The target is a LuxR family transcriptional regulator from Olsenella, possibly a single domain of it: MAGQSVLEGEVLERATTLGGSVVTGDESALAPLSQREREVVRLVSEGLDNSQIAARLFLSEGTVRNHISAILAKLALRNRTQIAVFYYKRCQ

The starting antibody Fv, numbered sequentially along each chain, is: VH: QVQLVESGPGRVKPSQTLSLTCTVSGDSISNSDYAWNWIRQPAGKELEWIGRIQSDGRTDYNPSLKSRVTISVDRSKNEFSLTLNSVTAADTAVYFCGRQKRGSGFAYWGQGTLVTVSS VL: AIQMTQSPSTLSASVGDRVTITCRASQDLDDNLAWYQQKPGKAPKLLIYDTSKLQSGVPTRFSGSGSGTEFTLTISSLQPDDFASYYCQQTDLGTTFGRGTKVEIK

This is the structural model for those sequences.
Amino acid sequence: MAGQSVLEGEVLERATTLGGSVVTGDESALAPLSQREREVVRLVSEGLDNSQIAARLFLSEGTVRNHISAILAKLALRNRTQIAVFYYKRCQ
Amino acid sequence: QVQLVESGPGRVKPSQTLSLTCTVSGDSISNSDYAWNWIRQPAGKELEWIGRIQSDGRTDYNPSLKSRVTISVDRSKNEFSLTLNSVTAADTAVYFCGRQKRGSGFAYWGQGTLVTVSS
Amino acid sequence: AIQMTQSPSTLSASVGDRVTITCRASQDLDDNLAWYQQKPGKAPKLLIYDTSKLQSGVPTRFSGSGSGTEFTLTISSLQPDDFASYYCQQTDLGTTFGRGTKVEIK
């Protein structure tokens, strides 16, 4: 859809109607991130905490915290809430 | 001690389904600290991860095999199983099962079982 | 999928040599890298996990180092029992094995 940058609400609505799994949108804003880091962004945006993310990805919680720290640095964000906001504003 | 033993037929015909079972002793398949893996190795070739299953039934599959693979668990028998559909000669390999601790490699492996795909 | 490039594919060495095997990942793994030894007809044996942590029962001549995308297995003084194939494995997202390094007697 041309002009997806103009219809932020429509993009967010499509993502939420797919049951919390992001299968639509343009993830070009995540280009600085590794494949692993993009998966963590999606799970944070689904509302999972570090323990839940660790279980989902079969990683230690320490590794999850390190991924979140790297994501914050690479995207110039300050906290976990901003990751989810960034994702829905920029990738949906 | 923890032991994993693969079992199943040694030969499967092309286009049929390969089915293997890993019997676990000395540990519970319901232990949430571990994931249960299938790995294969064609003769003289590299190890290829097939997939894994966690205690809650969640699976992860190698994308190259995902369309043909199912991994399942039988808690009453303390076993987990591999089903690989539509096999060809390229699926001939030694198949291993392995236990993975979260965030780590595979410390325990079965001895492996050769599966030959031939007419 | 994460690509793993392992080198060299074959290495000839003598007892007592220092042996170094390298593994490069297409993505940052943090420290989620394991090393295995495999002898013909046997299952792989875990040597190193989390890049540098020695698995119980593994001799201290084995060590691992690296971070991110570059990782090294070192055998400080090769013993007769060390002639085998070695594999790296990433454990960060799913898993992928390197193609292996065969360490042969010279």

All structures and binding changes here are computational predictions, unconfirmed by measurement.

## Trial 1

Benchmarked against the starting design, light D28N + D92G ranks lower for predicted binding. D92, in CDR-L3, forms a salt bridge with target R36 and a hydrogen bond with target H67, while D28 has no steady contact. The variant cannot be placed reliably, but glycine could make neither side-chain interaction.

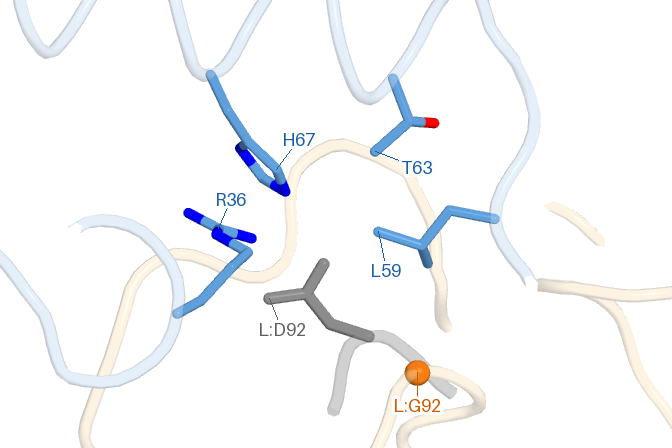
Light D92G, overlaid on the earlier pose near target R36 and H67, with the old side chain gray, the new orange and the target blue. Dashes in these pictures mark polar contacts in a single prediction; the text counts only contacts that most of the models share.

## Trial 2

Following heavy R52S + light N32Q, the binder is expected to bind less tightly. R52, in CDR-H2, hydrogen-bonds to the backbone of target L57 and lies against target F58; N32 only grazes target T63. Serine is probably too short to substitute, though the new pose is uncertain.

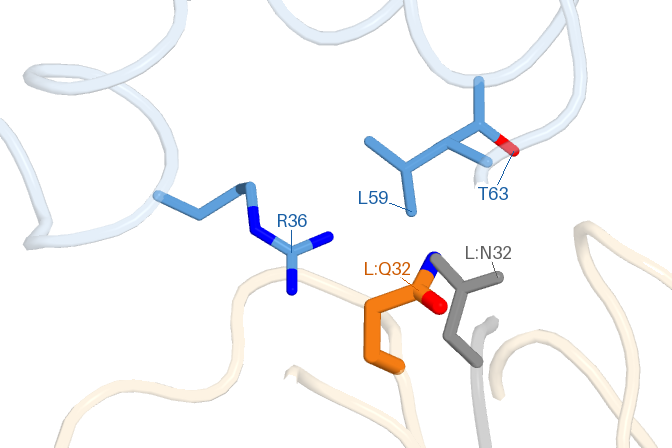
Light N32Q near target R36, L59 and T63.

## Trial 3

Against the running best, heavy R102F + light D28Y likely loses on binding. R102, in CDR-H3, rests on target A55, F58 and L59. That nonpolar patch would seem to suit phenylalanine, and without a dependable pose the loss goes unexplained.

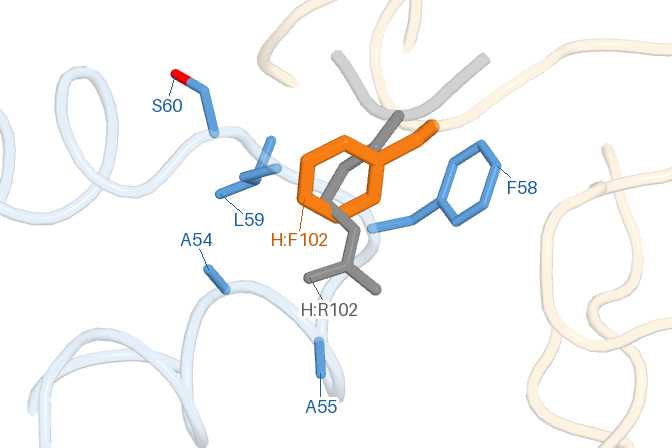
Heavy R102F near target A55, F58 and L59.

## Trial 4

For heavy R102Y + light D30T, predicted affinity rises. Y102 covers the same patch as arginine did. In CDR-L1, T30 trades a hydrogen bond to target N66 for packing against target N66 and H67, and light D28 gains a salt bridge with target K74. Either change could be responsible, and both carry forward.

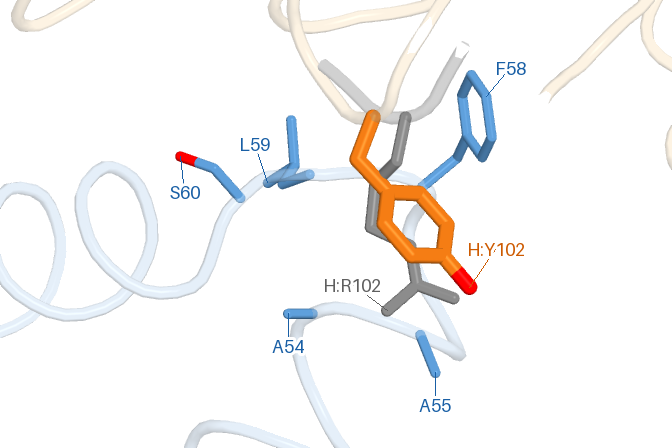
Heavy R102Y near target A55, F58 and L59.

## Trial 5

The computed outcome of heavy Y102K + light D31N is about flat for binding. Lysine gives up target A55 but keeps F58 and L59, suggesting that its hydrocarbon stem can stand in for the ring. Light 31 only brushes the target either way. Neither change is kept.

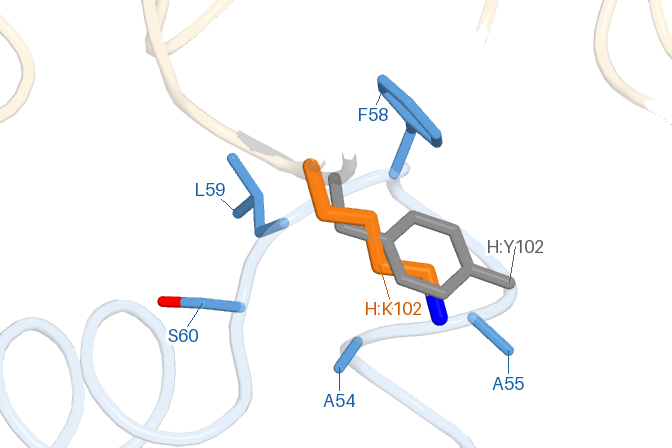
Heavy Y102K near target A55, F58 and L59.

## Trial 6

Benchmarked against the running best, heavy Y102K + light T30D + D31N + D92L ranks higher for predicted binding. Since Y102K + D31N was neutral, the gain probably involves the other two changes. D30 recovers its hydrogen bond to target N66. L92 gives up the bond to target H67, but keeps a backbone bond to target R36 and nestles against target R36, L59 and H67, a site that apparently welcomes a nonpolar side chain. All four carry forward.

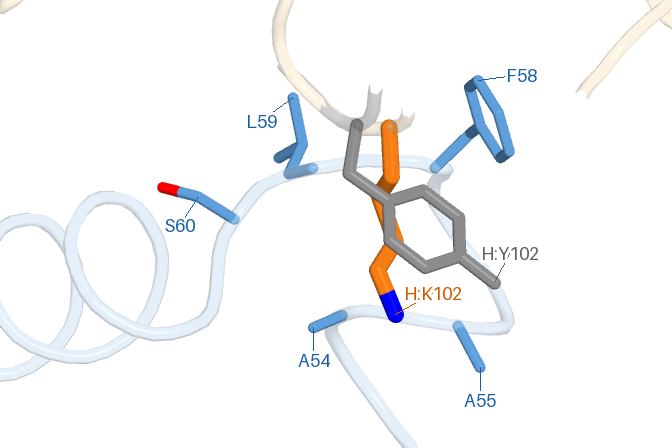
Heavy Y102K beside target F58, L59 and S60.

## Trial 7

Following light D30N + L92S, the binder is predicted to bind far less tightly. Both hydrogen bonds survive, from N30 to target N66 and from the S92 backbone to target R36, but the packing at both positions disappears. Hydrogen bonds alone seem insufficient here, although the lost negative charge may also matter.

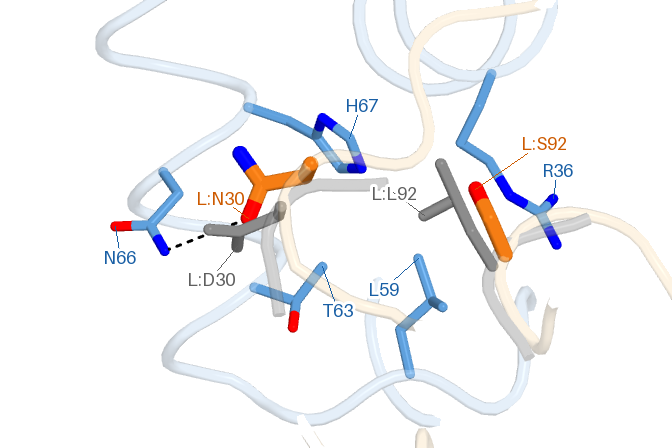
Light L92S + D30N near target R36, L59, N66 and H67.

## Trial 8

Against the running best, heavy K102Y + light L92Y likely loses by a wide margin. Y102 shifts off target L59 onto A54 and A55, keeping F58. Y92 retains leucine's contacts and adds a hydrogen bond to target H67, while light D30 stops packing against target N66 and light L93 leaves target Q35. Y102 was tolerated earlier, so I suspect the bulkier Y92 displaces its neighbors.

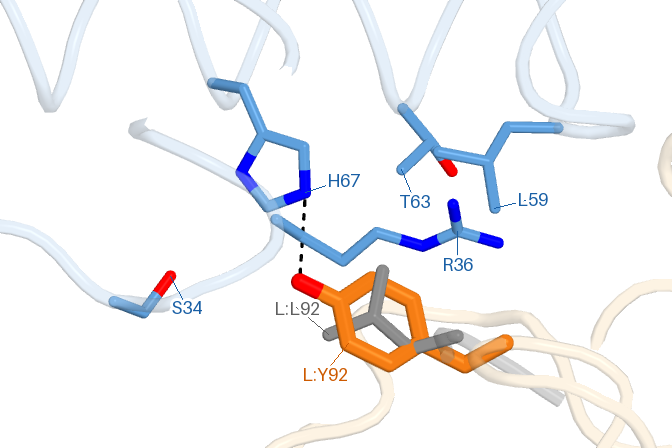
Light L92Y near target R36, L59 and H67.

## Trial 9

For light L33F + T95V, predicted affinity rises. Neither position, in CDR-L1 and CDR-L3 respectively, touches the target steadily before or after. Light D30 gains a hydrogen bond to target T63, so the effect may be indirect, through how the loops sit. Both changes carry forward.

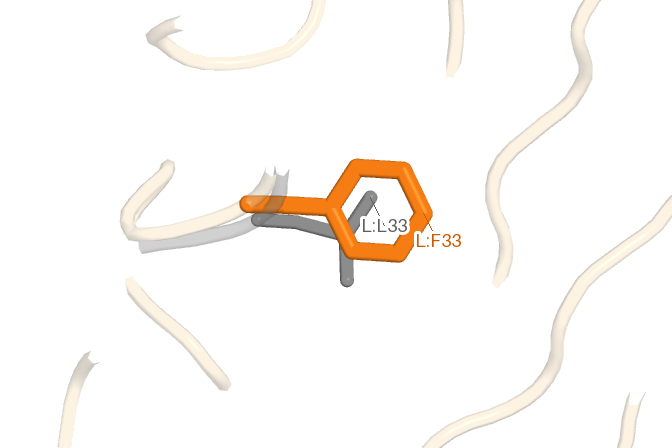
Light L33F, with no target residue close enough to draw.

## Trial 10

The computed outcome of heavy Y34L + A35L + K102V + light D30Y is roughly flat. In CDR-H1, L34 loses a faint contact with target F58, while L35 stays against it. V102 moves from target F58 and L59 to L59 and S60. Y30 exchanges hydrogen bonds to target T63 and N66 for one to E37, and packs more broadly. Gains and losses may cancel, and the running best stands.

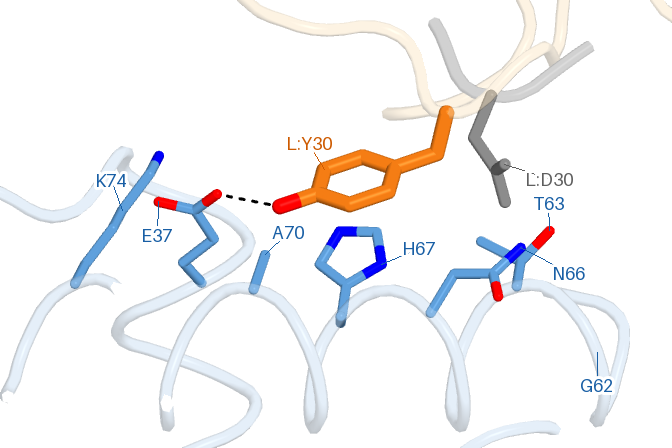
Light D30Y near target E37, N66, H67 and A70.

## Trial 11

Benchmarked against the running best, heavy K102A + G103I + light L92S + L93Y ranks far lower for predicted binding. No trustworthy pose emerges. Alanine and serine shorten two side chains that flank target L59, which seems costly, but the added bulk at heavy 103, or at light 93 beside target Q35 and R36, could also hurt.

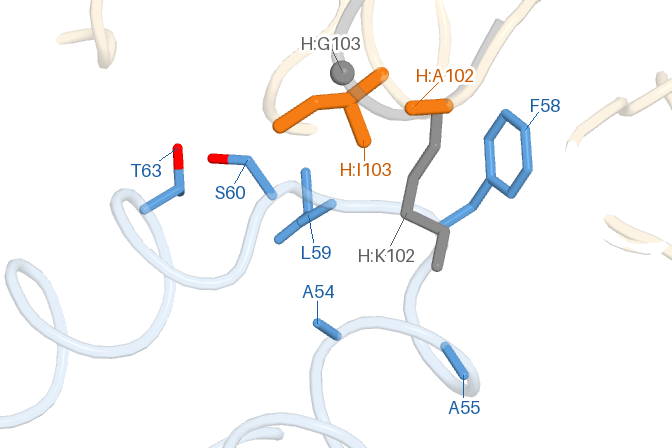
Heavy K102A + G103I, overlaid on the earlier pose near target F58 and L59.

## Trial 12

Following heavy Y34K + R52D, the binder is expected to bind much less tightly. Position 34 remains marginal. R52 sits near target R36, so reversing its charge might look attractive, but D52 makes no steady contact and the packing against target F58 is gone. Arginine's reach probably outweighs the repulsion.

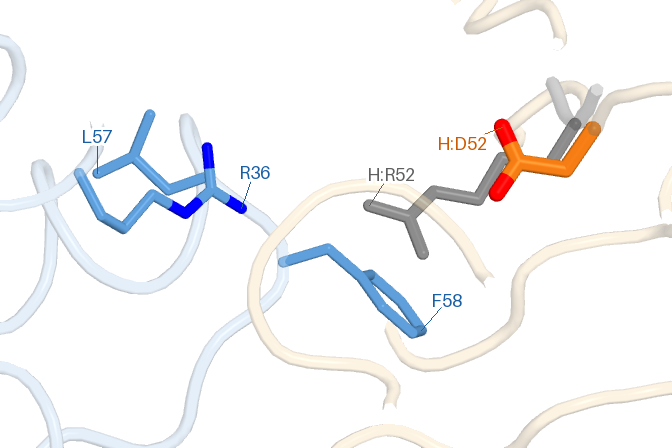
Heavy R52D near target R36, L57 and F58.

## Trial 13

Against the running best, heavy A35L + Q54V likely loses on binding. Both residues still touch target F58, but valine cannot make glutamine's hydrogen bond to the backbone of target A55, and heavy Q100 loses contact with target F58. That bond also vanished in trials 4 and 10 without a net penalty, so its loss is at most a partial explanation.

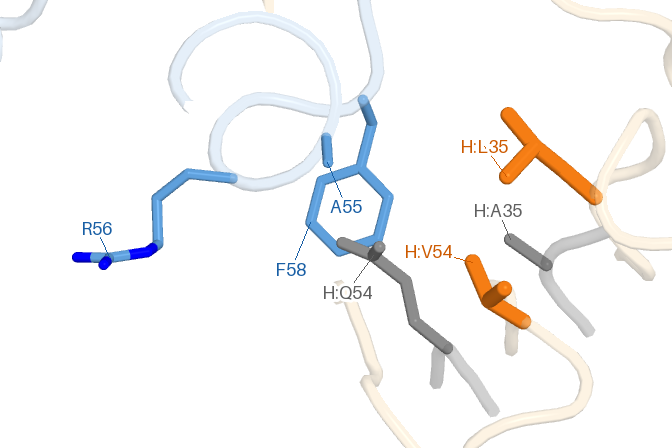
Heavy Q54V + A35L near target A55, R56 and F58.

## Trial 14

For heavy R58K + light Q27F, predicted affinity falls steeply. R58, in CDR-H2, lies against target R56 despite their like charges, and Q27 only skims target S34. Lysine lacks the flat guanidinium group that lets arginines stack, but with no reliable pose the cause remains open.

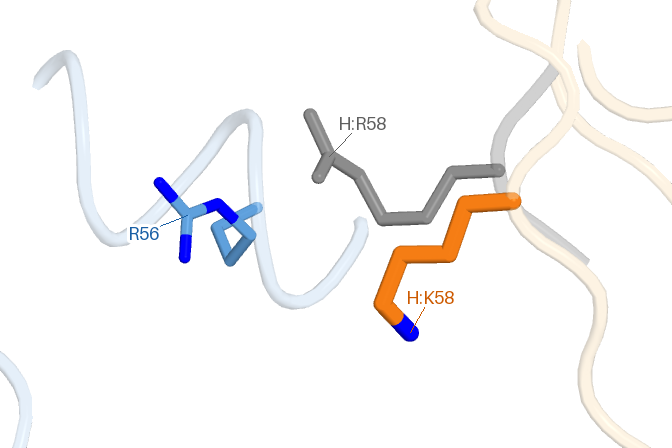
Heavy R58K near target R56.

## Trial 15

The computed outcome of heavy K102W + light N32H + T91W + L93H is strongly negative for binding, and the pose is unresolved. These changes put rings where the binder meets target F58, L59, T63, Q35 and R36, and replace the asparagine that now hydrogen-bonds to target T63. Crowding is plausible, though no single change can be blamed.

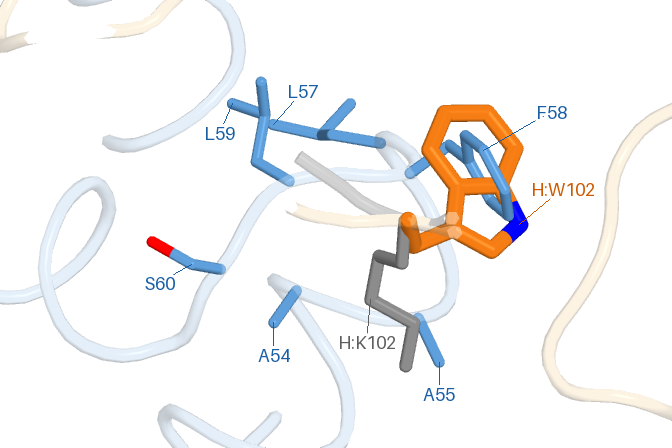
Heavy K102W, overlaid on the earlier pose near target F58 and L59.

## Trial 16

Benchmarked against the running best, heavy Q54V + K102N ranks far lower for predicted binding. Both original residues lean on target F58. The variant has no dependable pose, but short, polar asparagine seems a poor replacement for lysine's stem against target F58 and L59.

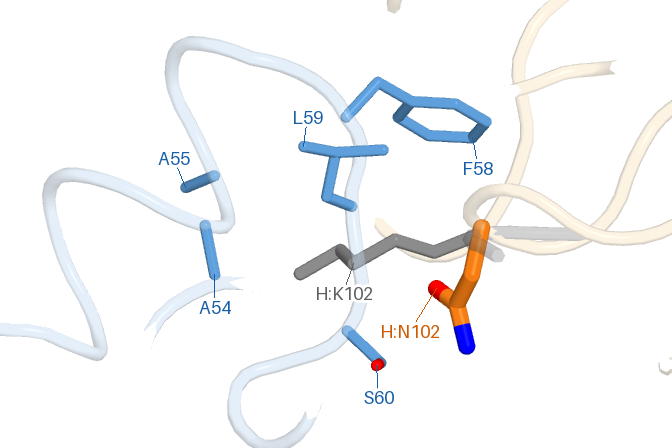
Heavy K102N, overlaid on the earlier pose near target F58 and L59.

## What the target wants

The best design comes from trial 9 and carries heavy R102K + light D31N + L33F + D92L + T95V. It ranks far above the start for predicted binding, with a confidently modelled interface: VH: QVQLVESGPGRVKPSQTLSLTCTVSGDSISNSDYAWNWIRQPAGKELEWIGRIQSDGRTDYNPSLKSRVTISVDRSKNEFSLTLNSVTAADTAVYFCGRQKKGSGFAYWGQGTLVTVSS VL: AIQMTQSPSTLSASVGDRVTITCRASQDLDNNFAWYQQKPGKAPKLLIYDTSKLQSGVPTRFSGSGSGTEFTLTISSLQPDDFASYYCQQTLLGVTFGRGTKVEIK

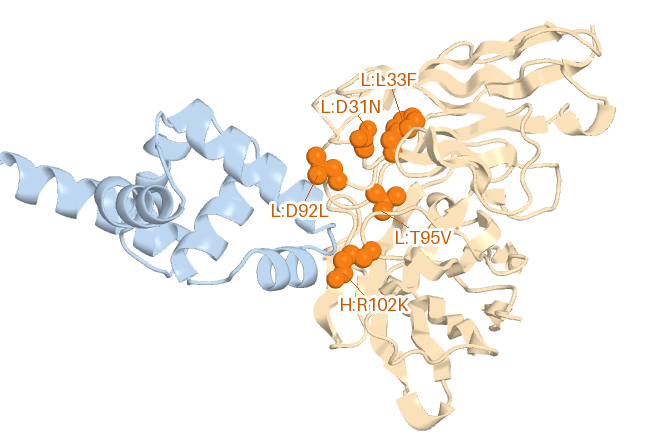
The final complex, with the target pale blue, the binder pale orange and side chains that differ from the start as orange spheres.

The predictions favor a heavy chain that surrounds target F58 with A35, R52, Q54, Q100 and K102. Heavy 52 appears to need length, and Q54 adds a hydrogen bond to the backbone of target A55. Heavy 102 needs nonpolar surface against target L59 or F58, which lysine, tyrosine and, in one combination, valine supply. Heavy R58 is worth keeping against target R56.

On the light chain, they favor leucine at 92, fitted among target R36, L59 and H67, with L93 against target Q35 and R36. D30 and N32 provide hydrogen bonds to target T63, with D30 also bonding to N66, although position 30 accepts threonine or tyrosine in some combinations. F33 and V95 together appear to help without direct contact.

Since changes always came in groups, the cautions are inferences: avoid glycine, serine or tyrosine at light 92, short polar residues at heavy 52 or 102, valine at heavy 54, and several new rings at once.